# Nanobody variants against a CENP-V/GFA domain-containing protein

Target, a CENP-V/GFA domain-containing protein from Gammaproteobacteria: MDTDTRYPLKGSCNCGDIRYEVTAPFVAQIACHCMQCQKHTQSAFSLVGALRAGDFTITAGTPAKWTKTADSGNRIDCYFCARCGNRIYHHNPQQPQLIRLKLGTLEDNRVINPAMHIWTECKQPWYQIPEGVPSYPQQPPAKS

Starting nanobody, numbered sequentially along the chain: EVQLVESGGGLVQAGGSLRLSCVASGIDFSDFLLAWYRQPPGNERDWVATIFKDRKDYADSVKGRFTVSRDNAKNTLYLQMNSLEPEDTATYYCWDFKWFIWGQGTLVTVSS

Here is the predicted structure of the unmutated complex.
């Protein structure tokens, strides 16, 4: 996948006002089943691509922002299109080197392939996680 | 079991150097994003440096003075700290993105 992928990858909000590019492979692609992720996607889970901030560029428009406090105490900046509401990415100012892109905004959905499922204790019962894909009830544990 | 163990901290005079190590056991560091963070006394944990594949990133406050590296054969992450300043005093932690784990930290004290 990533060796044959042509960069930059391009994406946008639904109305097209916010556009961006991704210039290098994602650090990881993750399906998150937590309740907050279900709410902001209005779906079974959020598809998140973690990437280095230097590999992500807004090429058009200016996203709006709102800030939440996660259960960890971290402040999370959530960027979205003010016109169409589409969530684009999240950013933790305490981890400034990382962007958490909402993968459903990519133009080419064929590059989307989550390597793991997290917070599966909140998973909707109808959905079955593909065989062979690691899953964790919450975040992946520090092994004991 | 899975552990990250930082070492190499200590007391050093301003202008000096230290090399921190973080050894992983029970996991393999290769092909994942690794980072150093630090927590000054009474303050929040701040990002210091990141290594992902051959890409390295640094906080502005440490650029030119600190170098992050890793030895995948030894499952070890390093932080070479040069030209240390009293403001670098903190407990230093390594962090692994894949497993979302932190080490126990190693204290660095830079005296003026």
């Amino acid at each position: 996948m990533d060796t044959d992928t042509r960069y930059p990858l391009k994406g946008s909000c639904n109305c097209g006002d916010i556009r961006y590019e991704v210039t290098a492979p994602f650090v990881a692609q993750i399906a998150c089943h937590c309740m907050q992720c279900q709410k902001h996607t209005q779906s079974a889970f959020s598809l998140v691509g973690a990437l280095r901030a230097g590999d992500f560029t807004i090429t058009a428009g200016t996203p709006a922002k709102w800030t939440k406090t996660a259960d960890s105490g971290n402040r999370i900046d959530c960027y979205f299109c003010a016109r169409c509401g589409n969530r684009i990415y999240h950013h933790n100012p305490q981890q400034p080197q990382l962007i958490r892109l909402k993968l459903g905004t990519l133009e080419d959905n064929r590059v989307i392939n989550p390597a793991m499922h997290i917070w599966t204790e909140c998973k909707q019962p109808w959905y079955q996680i593909p065989e062979g894909v690691p899953s964790y009830p919450q975040q992946p544990p520090a092994k004991s | 079991e899975v552990q990250l163990v930082e070492s190499g901290g200590g007391l050093v005079q301003a202008g000096g150097s230290l090399r921190l190590s973080c050894v992983a056991s029970g996991i393999d560091f290769s092909d994942f994003l690794l980072a150093w963070y630090r927590q000054p006394p009474g303050n929040e944990r701040d990002w210091v440096a990141t290594i992902f594949k051959d890409r390295k990133d640094y906080a502005d406050s440490v650029k030119g003075r600190f170098t992050v590296s890793r030895d995948n054969a030894k499952n070890t992450l390093y932080l070479q700290m040069n030209s240390l300043e009293p403001e670098d005093t903190a407990t230093y932690y390594c962090w692994d993105f894949k497993w979302f784990i932190w080490g126990q930290g190693t204290l660095v004290t830079v005296s003026s």

All structures and binding outcomes here are computational estimates, and none has been measured.

1. Should the binder carry Asp57Gln/Phe100Leu, its predicted affinity falls sharply. In the starting design, Asp57 forms a salt bridge with target Arg52, and Phe100 rests on target Pro140. Glutamine removes the charge and leucine the flat ring. Either loss could matter, but the variant cannot be placed reliably on the target. The starting design remains the current lead.

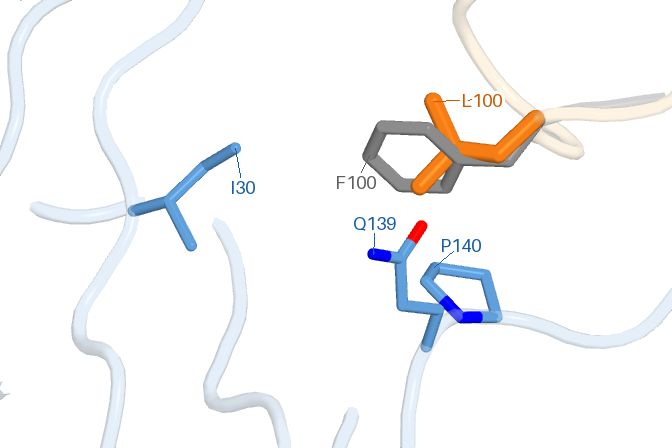
Phe100Leu, overlaid on the earlier pose near target Ile30, Gln139 and Pro140, with the old side chain gray, the new one orange and target residues blue. Only one of the repeated predictions is pictured each time, with dashes for its possible hydrogen bonds; the description keeps to bonds found in a majority of the models.

2. Predicted effect on affinity, Phe52Tyr/Phe100Asp: detrimental. Binder Phe52 lies against target Val27 and Arg52, whereas tyrosine keeps only Val27. Asp100 gives up target Pro140, and a new contact between binder Trp95 and target Gln95 apparently does not compensate.

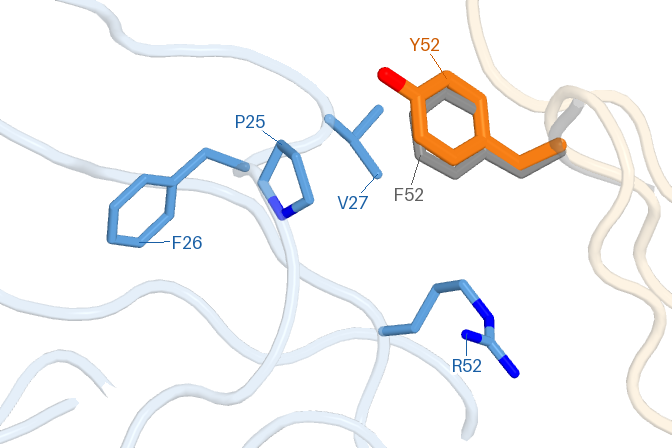
Phe52Tyr beside target Pro25, Phe26, Val27 and Arg52.

3. The thing to know about Phe52Trp/Phe100Asn is that it greatly strengthens the modelled interaction. Trp52 keeps target Val27 and Arg52 and extends to Pro25 and Phe26, while Asn100 makes no lasting contact. The larger indole plausibly covers more of this nonpolar patch, though the two changes are not tested separately. This design becomes the current lead.

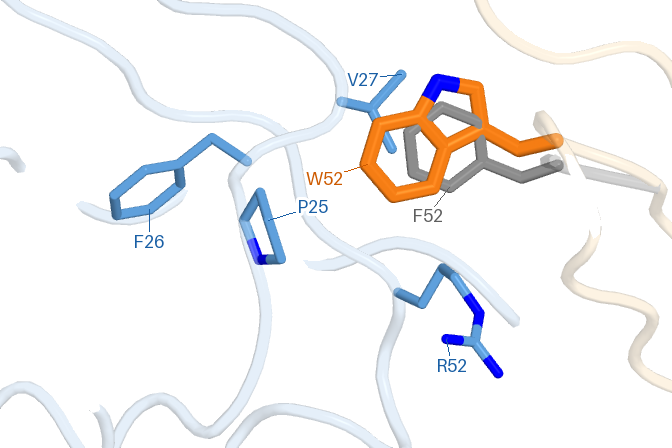
Phe52Trp beside target Pro25, Phe26, Val27 and Arg52.

4. Should the binder carry Trp52Met/Trp95Arg, its affinity is expected to drop steeply. No dependable pose emerges. Methionine replaces the broad ring at 52 with a flexible chain, and arginine puts a charge where Trp95 meets target Gln95 and Leu98, so both may spoil nonpolar packing.

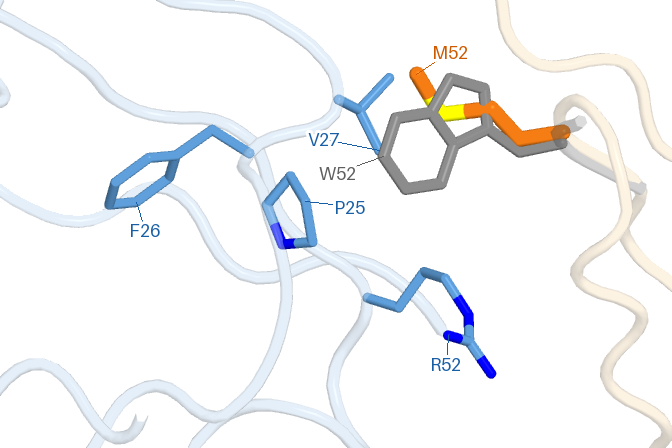
Trp52Met, overlaid on the earlier pose near target Pro25, Phe26, Val27 and Arg52.

5. Computed effect on affinity, Gly26Ser/Phe32Ala/Leu33Met: beneficial. All three sit in CDR1. Position 26 has no stable contact before or after, and Ala32 loses the phenylalanine's contact with target Ala28. Met33 retains target Val27 and adds Leu98, suggesting that its longer, unbranched chain bridges the two, although its share of the gain is unknown. All three changes pass into the current lead.

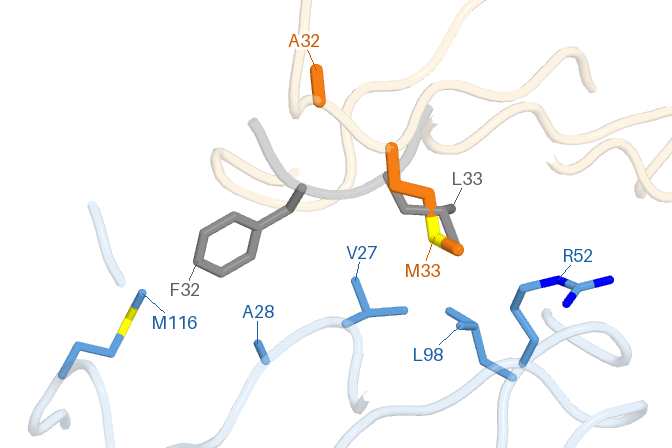
Leu33Met and Phe32Ala with target Val27, Ala28, Arg52, Leu98 and Met116.

6. The thing to know about Trp52Glu/Asp57Gln/Ile101Asn is that it severely weakens the predicted interaction. The current lead uses these positions to cover target Pro25 through Val27, pair with target Arg52 and touch target Ala142. The variant has no trustworthy pose, so lost nonpolar surface and a lost salt bridge are only inferred causes.

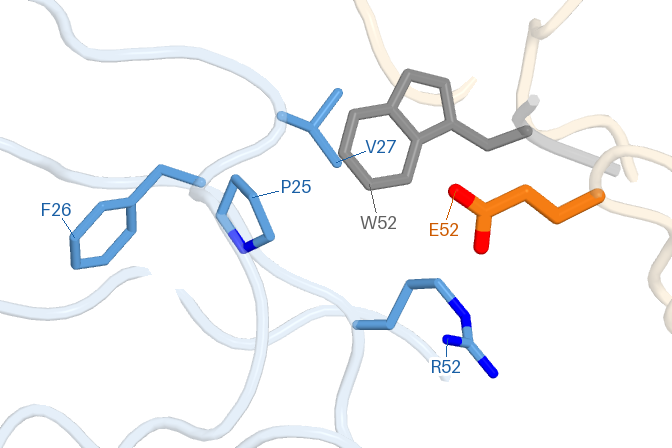
Trp52Glu near target Pro25, Phe26, Val27 and Arg52.

7. Should the binder carry Met33Tyr/Trp52Tyr/Phe97Tyr, its computed affinity falls a long way. Tyr33 and Tyr97 keep their predecessors' partners, but Tyr52 holds only target Val27, losing Pro25, Phe26 and Arg52. That reduced coverage, together with hydroxyls in nonpolar surroundings, may outweigh a salt bridge gained between binder Arg55 and target Asp55.

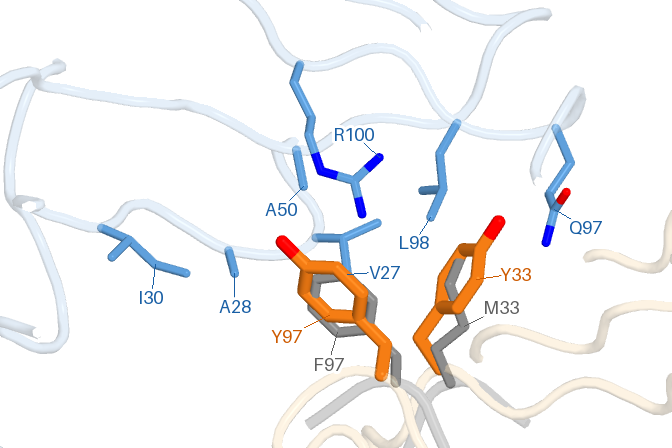
Phe97Tyr and Met33Tyr among target Val27, Ala28, Ala50 and Leu98.

8. Expected effect on affinity, Trp95Ser/Ile101Phe: detrimental. In the current lead, Trp95 only grazes target Gln95, Gln97 and Leu98, and serine holds none of them. Phe101 adds target Pro141 to Ala142. Other contacts appear too, including binder Lys98 with target Met116, but binder Phe97 loses target Ala28. The tryptophan may help support CDR3 despite its light contact.

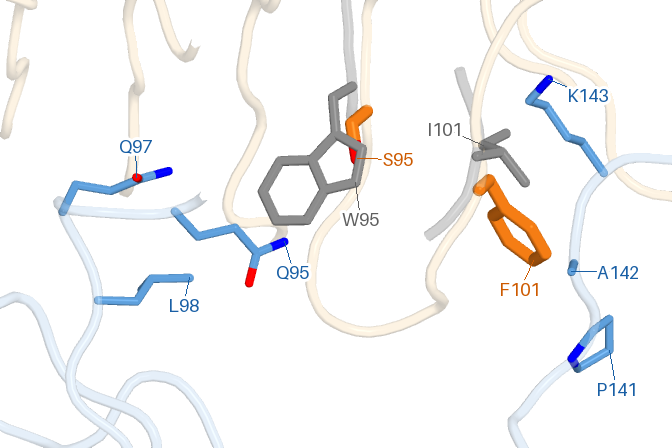
Ile101Phe and Trp95Ser with target Gln95, Gln97, Leu98, Pro141 and Ala142.

9. The thing to know about Lys56Pro/Trp99Tyr is that it leaves predicted binding about where it is. Either residue at 56 just brushes target Arg52. Tyr99 keeps target Pro141 but loses Pro140, while binder Arg55 gains a backbone hydrogen bond to target Arg52 and a salt bridge with target Asp55. Gains and losses may cancel, and the current lead is unchanged.

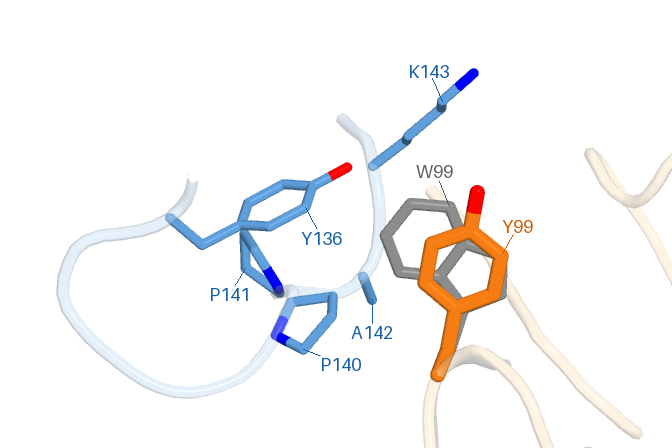
Trp99Tyr near target Tyr136, Pro140, Pro141 and Ala142.

10. Should the binder carry Arg55Pro/Phe97Ile/Lys98Ser, its modelled affinity drops heavily. Pro55 removes a like charge beside target Arg52, and position 98 trades one marginal contact for others. Phe97, however, spans target Val27, Ala28, Ala50 and Leu98, of which isoleucine reaches only Leu98. Binder Trp52 also loses target Pro25 and Phe26, so thinner central packing is a likely cause.

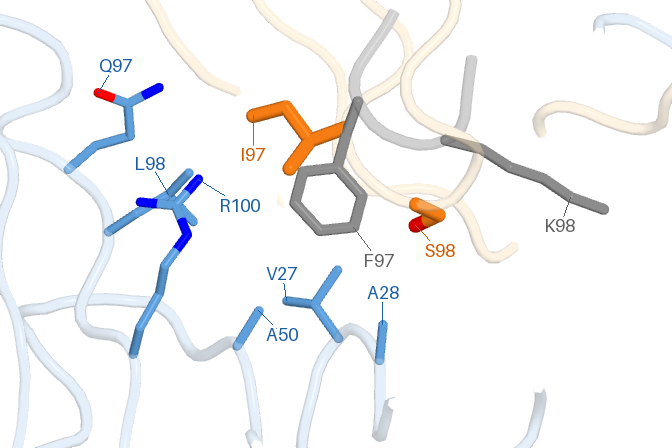
Phe97Ile and Lys98Ser with target Val27, Ala28, Ala50 and Leu98.

11. Predicted effect on affinity, Met33Leu/Trp52Leu/Trp95Leu: strongly detrimental. The replaced side chains gather around target Val27 and Leu98, and with three leucines no convincing complex forms in the model. Hydrophobicity alone seems insufficient here, with reach and shape probably counting as well.

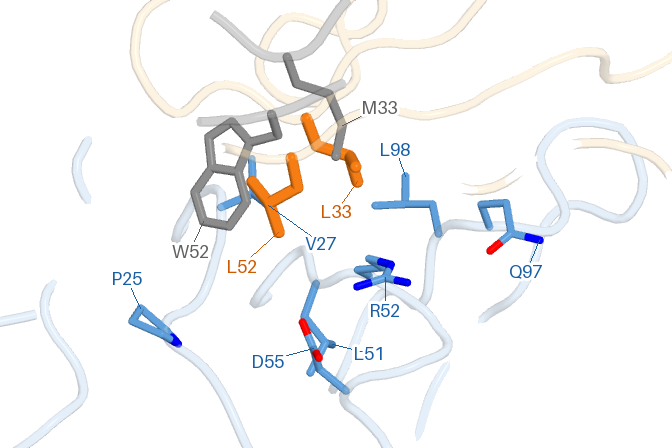
Trp52Leu and Met33Leu near target Pro25, Val27, Arg52 and Leu98.

12. The thing to know about Met33Phe/Thr50Pro is that it is expected to weaken the interaction greatly. Phe33 adds target Arg52 and Gln97 to its contacts, but Pro50 cannot keep threonine's hydrogen bond to target Gln97. Binder Trp47 also loses that glutamine, and target Arg52 parts from both binder Trp52 and Asp57. The new ring may crowd its neighbours, and proline may distort the strand.

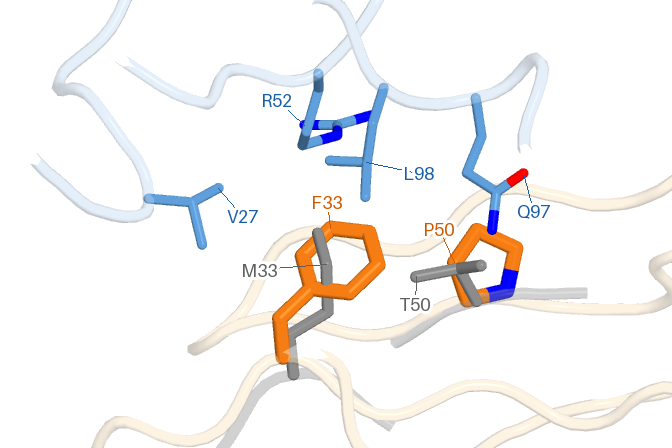
Met33Phe and Thr50Pro with target Val27, Arg52, Gln97 and Leu98.

13. Should the binder carry Met33Ile/Phe97Asp, its predicted affinity plunges. The pose is too uncertain to supply new contacts. Aspartate would bring a charge into the nonpolar site formed by target Val27, Ala28, Ala50 and Leu98, probably at a high cost in shed water, and branched isoleucine may lack methionine's reach.

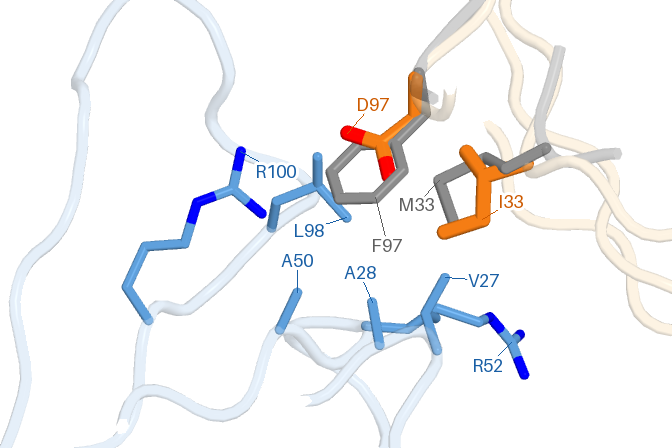
Phe97Asp and Met33Ile near target Val27, Ala28, Ala50 and Leu98.

14. Modelled effect on affinity, Trp52His/Asp57Glu: highly detrimental. His52 keeps target Val27 and hydrogen-bonds to target Arg52, but leaves target Pro25 and Phe26 uncovered. Glu57, one carbon longer than aspartate, touches the arginine without forming the salt bridge. These losses apparently outweigh a new pairing of binder Arg55 with target Asp55.

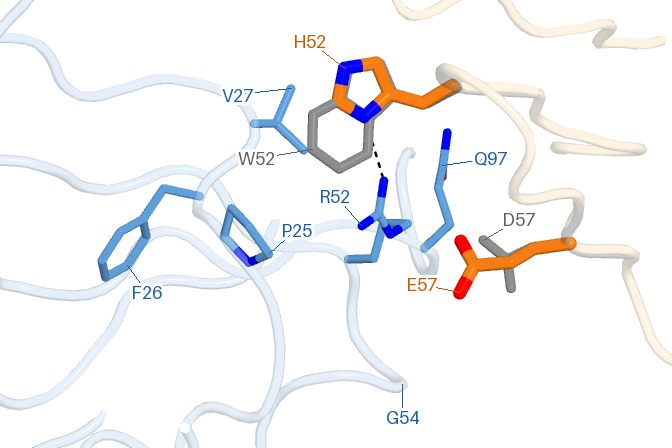
Trp52His and Asp57Glu beside target Pro25, Phe26, Val27 and Arg52.

15. The thing to know about Lys56Pro/Phe97Tyr is that it weakens the computed interaction. Pro56 stays at the margin, and Tyr97 meets the same four target residues as phenylalanine. Binder Arg55 exchanges packing against target Arg52 for a backbone hydrogen bond and pairs with target Asp55. The contacts do not clearly explain the decline, though burying the hydroxyl may be costly.

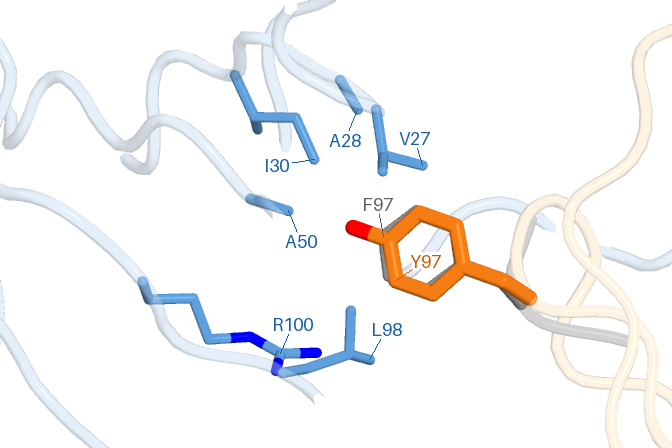
Phe97Tyr among target Val27, Ala28, Ala50 and Leu98.

16. Should the binder carry Ser26Gly/Trp99Tyr, its affinity is predicted to rise. Position 26 still has no stable contact, and Tyr99 lies on target Pro140 and Pro141 as tryptophan does. Binder Val2 now settles against target Ala142 with a backbone-to-backbone hydrogen bond, although binder Trp52 loses target Arg52. Glycine's flexibility may let the nearby N-terminus approach, but neither change is isolated. This design becomes the current lead.

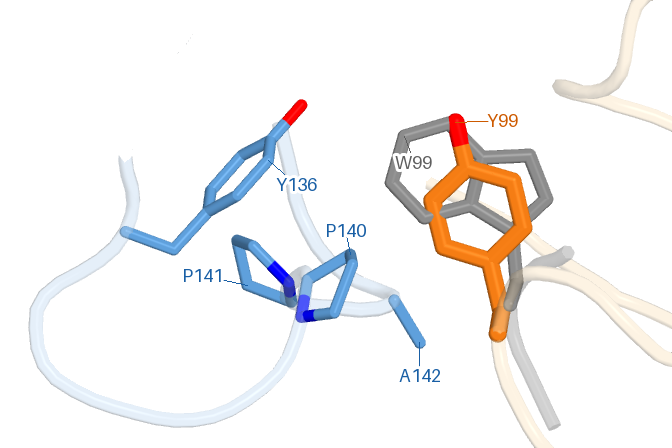
Trp99Tyr with target Tyr136, Pro140, Pro141 and Ala142.

17. Expected effect on affinity, Trp52Gly/Asp57Glu: severely detrimental. Glu57 keeps the salt bridge this time, but Gly52 abandons target Phe26 and Val27 and scarcely reaches target Arg52. The binder shifts, gaining a few contacts while its Val2 loses target Ala142 and its Met33 loses target Leu98. This suggests that the indole helps fix the overall orientation.

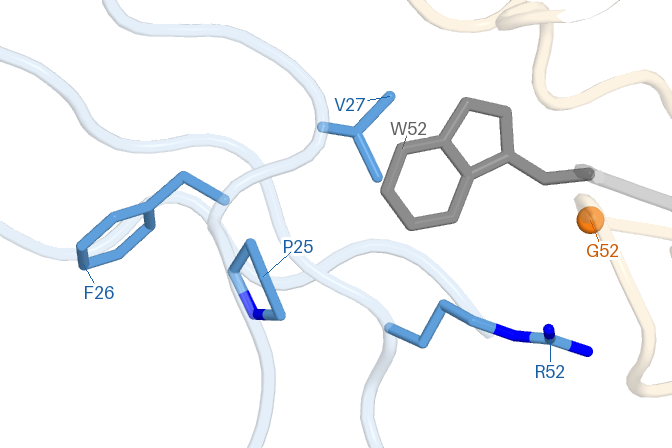
Trp52Gly near target Pro25, Phe26, Val27 and Arg52.

Design 16 ranks best overall, with a confidently modelled interface and far better predicted binding than the start, from which it differs by Phe32Ala/Leu33Met/Phe52Trp/Trp99Tyr/Phe100Asn.

Final sequence: EVQLVESGGGLVQAGGSLRLSCVASGIDFSDAMLAWYRQPPGNERDWVATIWKDRKDYADSVKGRFTVSRDNAKNTLYLQMNSLEPEDTATYYCWDFKYNIWGQGTLVTVSS

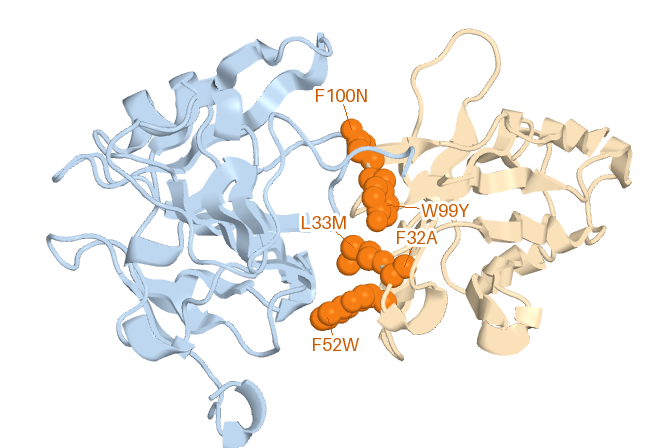
The final complex, with the target pale blue, the binder pale orange and the side chains that differ from the start as orange spheres.

The predictions favor a binder that covers the nonpolar surface around target Val27 and Leu98 with three side chains: a broad tryptophan at 52, a flexible methionine at 33 and a phenylalanine at 97, supported by binder Trp95. Polar contacts surround this core, with binder Asp57 pairing with target Arg52, binder Tyr37 and Thr50 hydrogen-bonding to target Gln97, and binder Glu44 to target Gln94. Binder Trp47 lies over target Pro96 and Gln97. Along the target's C-terminal tail, the favored design sets a ring at binder position 99 on Pro140 and Pro141 and brings its own N-terminus against Ala142, while needing no ring at 32 or 100.

Because every design combines changes, the cautions are inferences. The predictions disfavor smaller side chains at binder position 52, smaller or more polar ones at 97, and replacement of Trp95 or Asp57. Designs with a ring at 33 or a proline at 50 also fare poorly.